Interviewer: The target is a cytokinin riboside 5'-monophosphate phosphoribohydrolase from Barnesiella: MQSITVFCSASDAIAPDYKHEAEVLGRWIGTHGYRLVYGGANGGLMEIVARCARENGSPVLGIITRHIIELGRSSQQPTELITTNNMGDRKRHLIEQGDIIVALPGGIGTIDELFDAITTKMLGSHDKPVIICNTGGLFDPLIQQFDRLRQQGFLRYDRPDLYRVVPDARACCELLGHENR

The starting design is a 65-residue minibinder: SKREKIERLFEEKMKEYGIDENSTYDEFFDFAKRMLEYADGLKDPEEYEIFREVARELFEKYRNK

Structure prediction before any mutation:
Amino acid sequence: MQSITVFCSASDAIAPDYKHEAEVLGRWIGTHGYRLVYGGANGGLMEIVARCARENGSPVLGIITRHIIELGRSSQQPTELITTNNMGDRKRHLIEQGDIIVALPGGIGTIDELFDAITTKMLGSHDKPVIICNTGGLFDPLIQQFDRLRQQGFLRYDRPDLYRVVPDARACCELLGHENR
Amino acid sequence: SKREKIERLFEEKMKEYGIDENSTYDEFFDFAKRMLEYADGLKDPEEYEIFREVARELFEKYRNK
């Protein structure tokens, strides 16, 4: 059984369109026999993707720090939990436990996790697919920054497989279905 | 050879940063992230790909300890 790691927002104050995207991906993961791997927090897109995956039959692995548990912010959706002592170990486990990495919309924490996945891929620690779900063009400025880094010689990884950009969760699911075949 | 050059780079830097056979996976991982700075100095694309190959072998070695 393959696992999909999802980085996404824990904020409840985000637009409904982003919430729908988490529902689409979560349901797809559940109905296609994957395990979900995620940050384990009880809020925002994290809670939505985990709920939808679990309700549709997926095992759900939450990777969460002891600090977040002590704050009472751990989700009840996980069927399995890995507890870590710090944020660095959490990011490492998030990457290690997944076979495919997907970034849904999110803030600084999501961007941090996304860059860690890209950096460790550049280093050779893994060769996992990294998919950026660019709903509503949220990540357009980051993608433009990557293009500029390539143009100006700051990006030595010159193969097209460093990351993939898709316009929404539906396109993400289509890409995931092709890679599984 | 290009591979010998890259292997020597890793050996030299591992010694400089105190990474040896007794180092934990976490200690190796933190060290390895610093190696990306030296990868940026590799102008030959083939040397960069060999860098990634050598790094992967070392990651696997320390992960399996």

Where do they meet?

Designer: The binder's second and third helices face target helices carrying D89 to E96 and D116 to L123, and loops around G124 to D127 and R156 to R159. Residues numbered 89 and above are therefore the target's, and the lower ones I mention are the binder's. All structures, and all judgments of whether binding rises, falls or holds, are computed rather than measured.

Interviewer: Each mutant is compared with the parent, the best design so far. Does Y48A/R52E cost us any binding?

Designer: Yes, predicted binding drops. In the parent's third helix, Y48 hydrogen-bonds to the target's M122 backbone and rests against R156 and Y157. R52 bonds to the K121 and M122 backbones and forms a salt bridge with D127. Alanine removes the ring and glutamate reverses the charge. Either could be responsible, and the mutant cannot be placed reliably on the target.

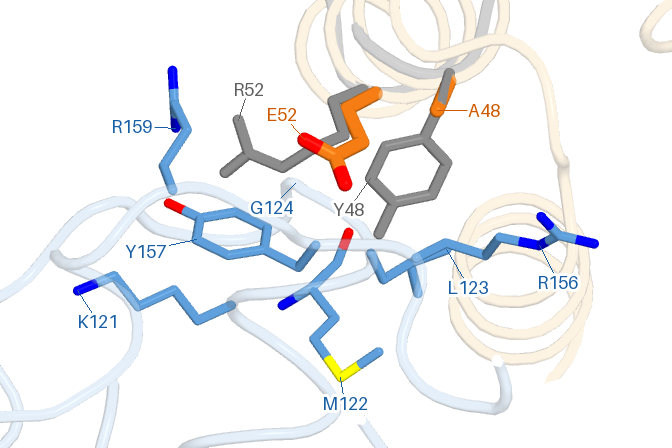
Y48A/R52E is laid onto the parent's pose, with old side chains gray, new ones orange, and target residues including M122 and Y157 blue. These views use one predicted model apiece and draw its polar contacts as dashes; a bond that most other predictions lack is treated as absent in the text.

Interviewer: Does L42Y/R52E weaken or strengthen the grip?

Designer: It weakens the predicted grip. L42, in a binder loop, only grazes the target's R156. Glutamate at 52 would put a negative charge near D127, a plausible penalty, but the mutant's position is uncertain and L42Y may contribute.

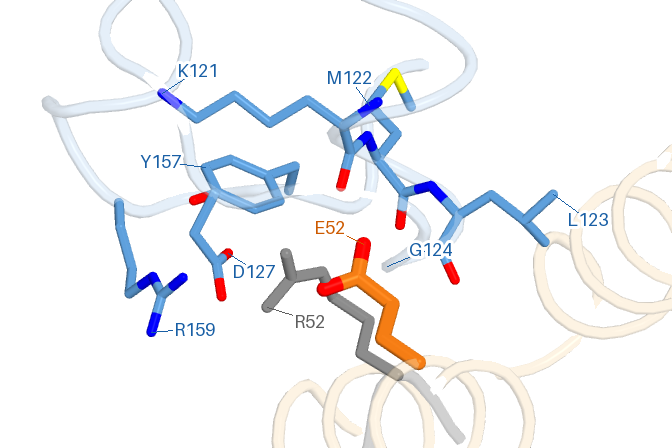
R52E is overlaid on the parent's pose near target K121, M122 and D127.

Interviewer: Tell me whether binding rises after D40Q/E49D/R52I.

Designer: No, it is predicted to fall. The parent's D40, in the second helix, bonds through its backbone to target R156, while E49, in the third, pairs with R159. Aspartate shortens that reach, and isoleucine cannot supply arginine's polar bonds. With no dependable model of the complex, I can't divide the blame.

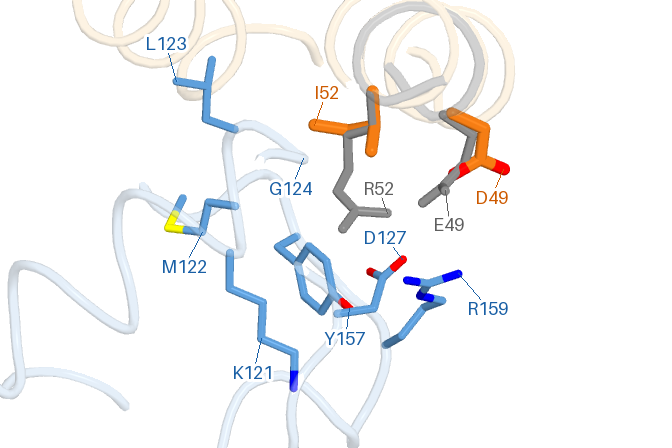
E49D and R52I are superimposed on the parent's pose beside target M122, D127 and R159.

Interviewer: What happens if we go with E49Y alone?

Designer: Computed binding gets weaker, and no clear arrangement emerges. Tyrosine is neutral, so it cannot keep the salt bridge to target R159. I infer that the charge is worth more here than a ring.

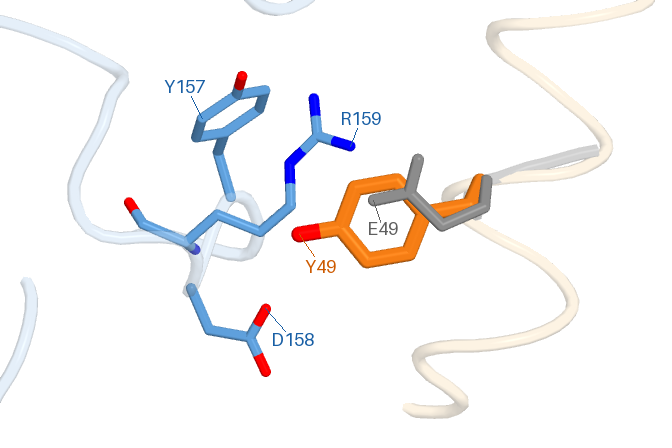
E49Y is laid onto the parent's pose near target Y157, D158 and R159.

Interviewer: Is there a cost to L36A/F59W?

Designer: Yes, some predicted binding is lost. L36, in the second helix, brushes target T119 and L123, and F59, in the third, lies against L123 and S125. Alanine may be too small or tryptophan too bulky, but the mutant's placement is too doubtful to tell.

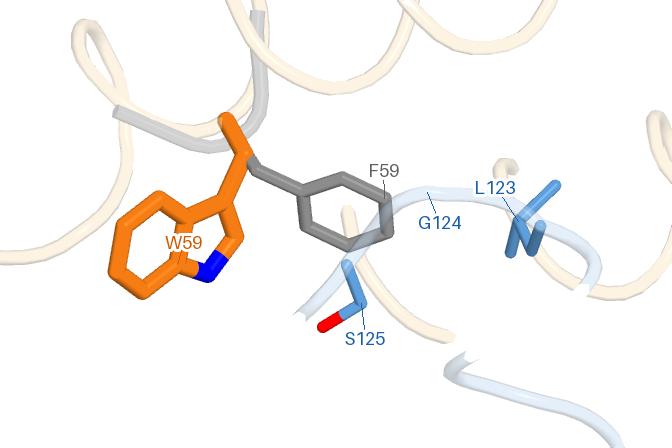
F59W is overlaid on the parent's pose beside target L123, G124 and S125.

Interviewer: Would F51L loosen or tighten the hold?

Designer: It loosens it, by prediction. F51, in the third helix, sits against target L123. Leucine is also hydrophobic, so the ring's size or shape probably matters, though there is no trustworthy complex to confirm that.

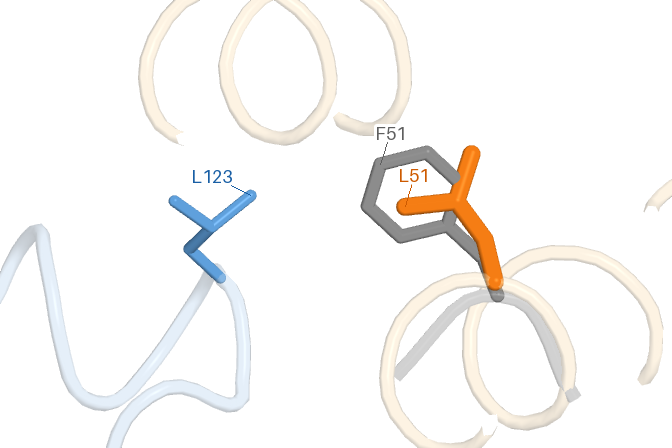
F51L is superimposed on the parent's pose next to target L123.

Interviewer: Does binding rise after L36V/A39I?

Designer: Yes, predicted binding rises, and this becomes the parent. Both second-helix positions previously made only glancing contact. Now V36 nestles against target T119 and L123, and I39 against M122 and Y157. Neighbouring D40 gains a bond to the R156 backbone, although R52 slips off Y157 and F59 off L123. The branched side chains seem to fit this hydrophobic patch, but neither can be credited alone.

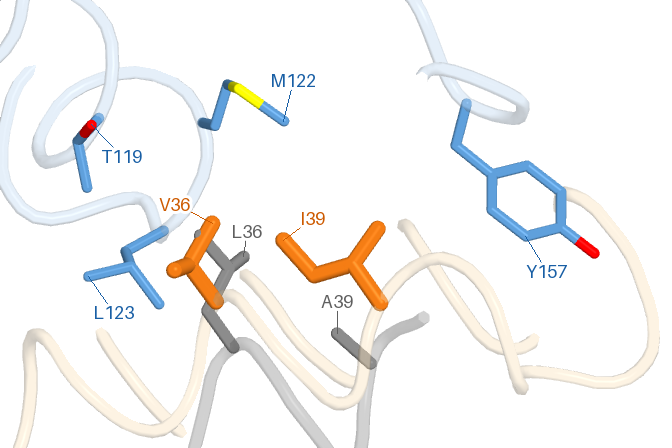
L36V/A39I is shown with target T119, M122, L123 and Y157.

Interviewer: What happens with Y25Q?

Designer: Predicted binding gets much weaker. Y25, in the second helix, lies against target R92 and E96 and hydrogen-bonds to E96. Glutamine can hydrogen-bond too, but lacks the ring's reach and flat surface. That may explain the loss, though its own contacts are unresolved.

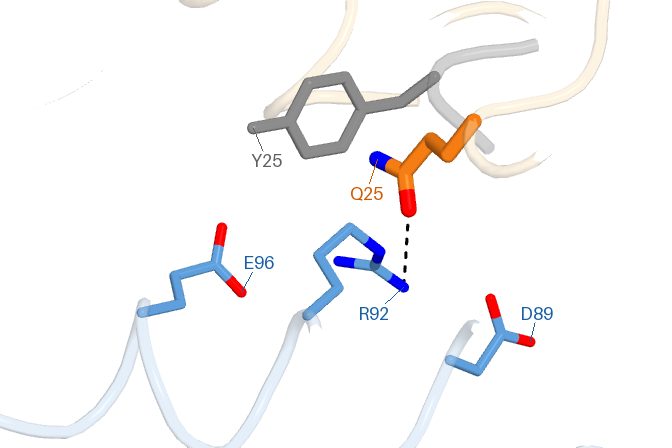
Y25Q is shown with target D89, R92 and E96.

Interviewer: Does I39T/Y48A cost us anything?

Designer: Yes, a great deal of predicted binding, and the mutant has no convincing placement. I39 and Y48 both engage target M122 and Y157. A small polar threonine and an alanine would presumably strip much of the cover from that patch.

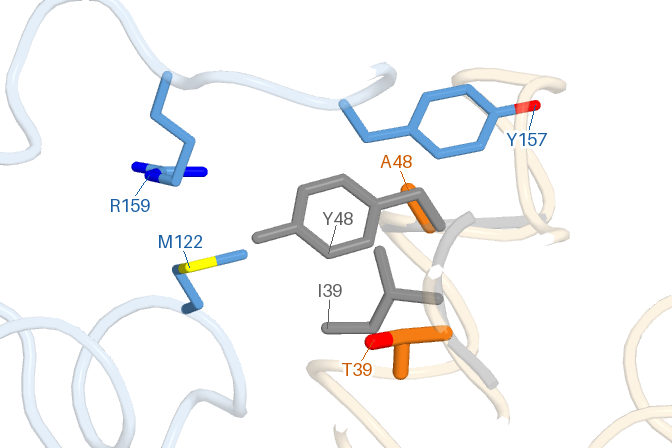
I39T/Y48A is laid onto the parent's pose near target M122, Y157 and R159.

Interviewer: Does Y48F weaken or strengthen the grip?

Designer: It weakens it in the prediction. Phenylalanine keeps the ring that meets target Y157 and R159, but lacks the hydroxyl for bonding to the M122 backbone. The mutant's geometry is uncertain, yet such a small change suggests that this bond matters.

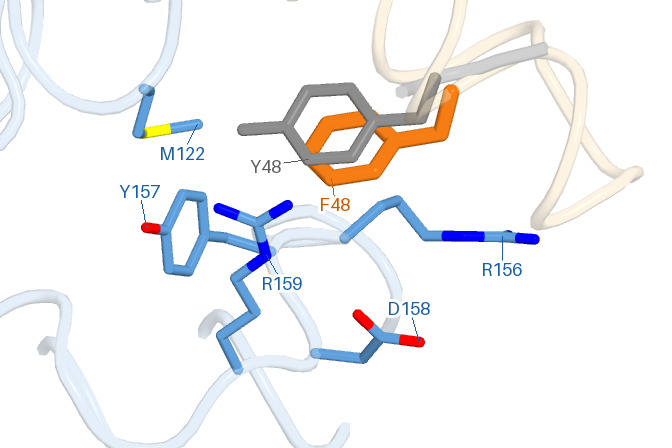
Y48F is shown with target M122, Y157 and R159.

Interviewer: Tell me whether binding rises after A32G/P45I/A55I.

Designer: No, computed binding falls. In the third helix, I55 presses against target L123, which alanine only skimmed, but I45 loses most of proline's contact with Y157. Position 32 stays at the fringe of L123, and glycine there may destabilize the second helix. Added packing in one place doesn't guarantee a net gain.

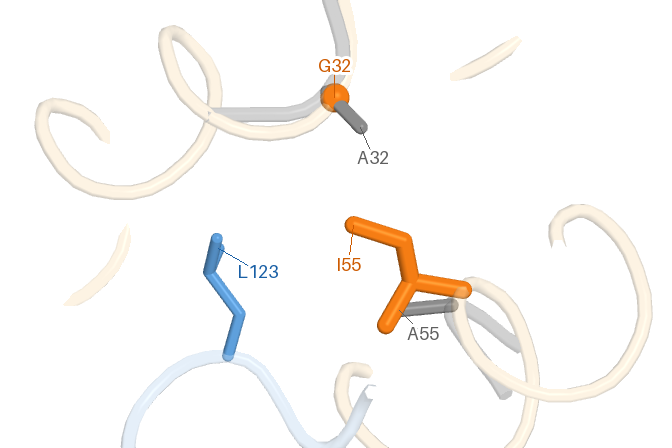
A32G and A55I are shown with target L123.

Interviewer: What if we go with A32I/I39L/R52W?

Designer: Binding is predicted to be far weaker, with no settled position on the target. Tryptophan gives up R52's salt bridge to target D127, leucine reshapes the contact with M122 and Y157, and I32 adds bulk near L123. Each R52 replacement so far accompanies a loss, though always alongside other mutations.

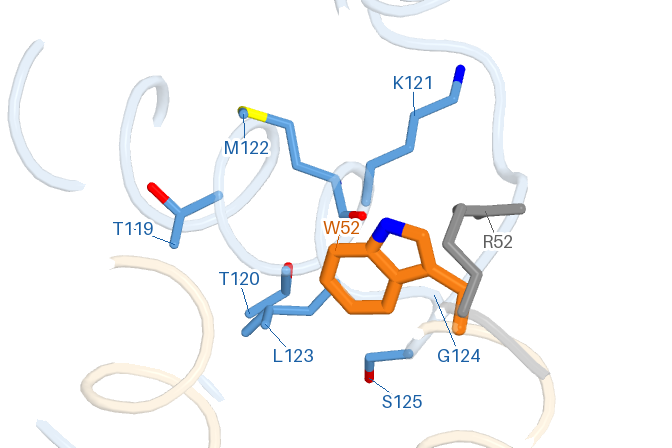
R52W is overlaid on the parent's pose beside target K121, M122, L123 and G124.

Interviewer: Does P45E cost us binding?

Designer: No, it gains predicted binding and is carried forward. At the start of the third helix, proline leaned on target Y157. Glutamate instead lies along R159 and forms a salt bridge, so a second acid near that arginine appears to help.

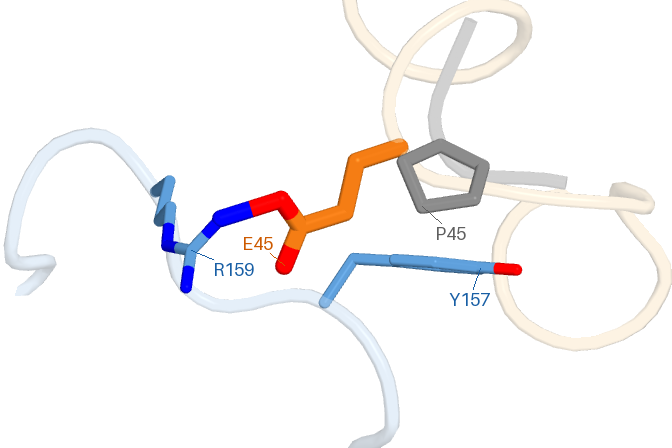
P45E is shown with target Y157 and R159.

Interviewer: Would F29Y weaken or strengthen the hold?

Designer: It strengthens the modelled hold and joins the parent. Either ring, in the second helix, rests on target R92 and T120, and the binder's K33 now meets T120 too. The hydroxyl shows no new bond, so the contacts don't clearly explain the gain.

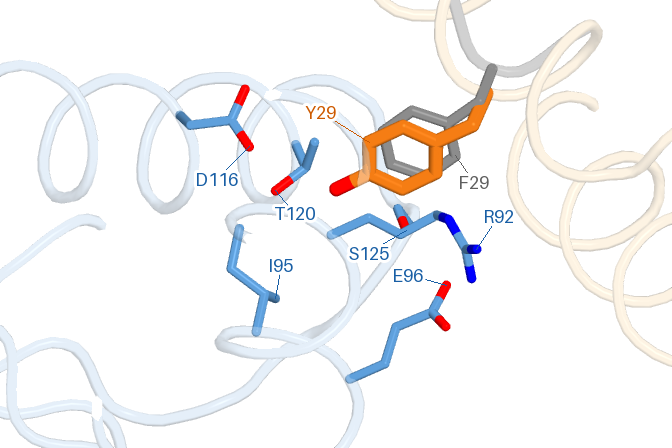
F29Y is shown with target R92, I95, D116 and T120.

Interviewer: Does binding go up after D26S?

Designer: Yes, it is predicted to rise, so S26 stays. D26, in the second helix, had a salt bridge with target R92 but sat near the negative D89. Serine gives up the bridge and hydrogen-bonds to D89. Replacing repulsion with a bond apparently outweighs the lost pairing.

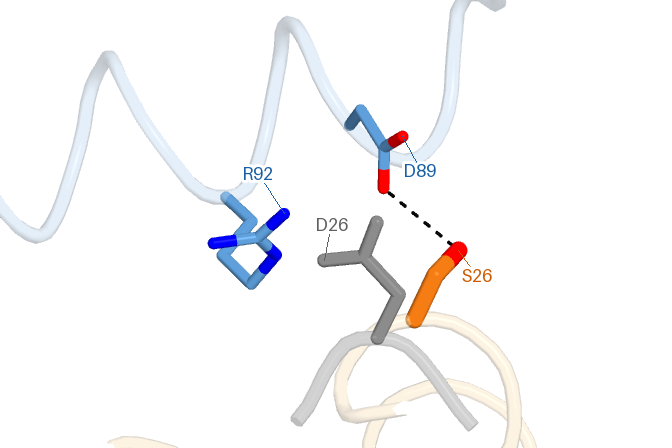
D26S is shown with target D89 and R92.

Interviewer: What happens with A32S/A55N/F59L?

Designer: Predicted binding improves, and all three are kept. Where alanine hardly reached the target, N55 hydrogen-bonds to S125 and the L123 backbone. L59 keeps the contact with S125, S32 remains marginal, and a few contacts lapse, including Y29's with T120. Asparagine's bonds are a plausible cause, but no mutant isolates them.

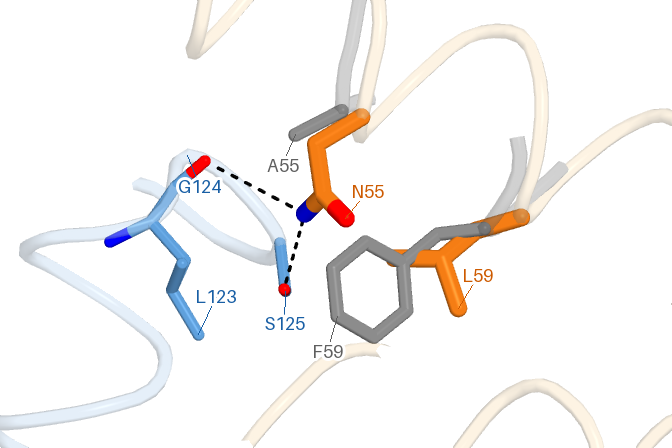
A55N and F59L are shown with target L123, G124 and S125.

Interviewer: Which design comes out best?

Designer: That last one, carrying D26S/F29Y/A32S/L36V/A39I/P45E/A55N/F59L, is predicted to bind far better than the start: SKREKIERLFEEKMKEYGIDENSTYSEFYDFSKRMVEYIDGLKDEEEYEIFREVNRELLEKYRNK

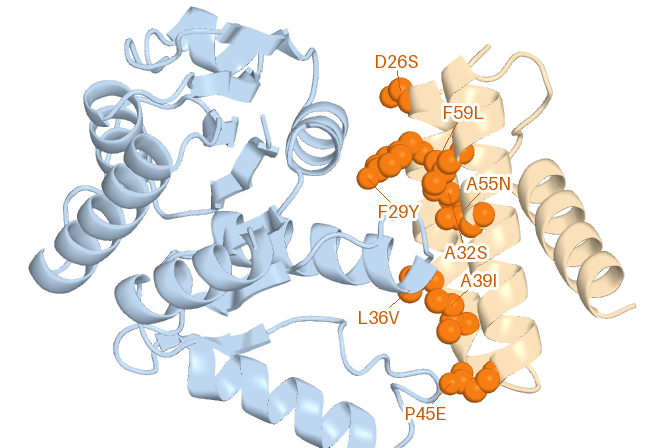
The final complex shows the target in pale blue and the binder in pale orange, with side chains that differ from the start as orange spheres.

Interviewer: So what does this target want from a binder?

Designer: The predictions favor hydrophobic cover for its M122, L123 and Y157, supplied by branched V36 and I39 and aromatic Y48 and F51. They favor hydrogen bonds to its K121 to L123 backbone from Y48, R52 and N55, with R52 also pairing with D127. Acids at 45 and 49 suit the area around R159, though only E49 keeps its salt bridge in the final model. Facing D89, R92 and E96, the preference is for tyrosines at 25 and 29 and a neutral serine at 26.

They argue against removing the rings at 25 and 51, dropping the hydroxyl at 48, or placing an acid beside D89. Less certainly, since other mutations always came along, they discourage replacing I39 or R52.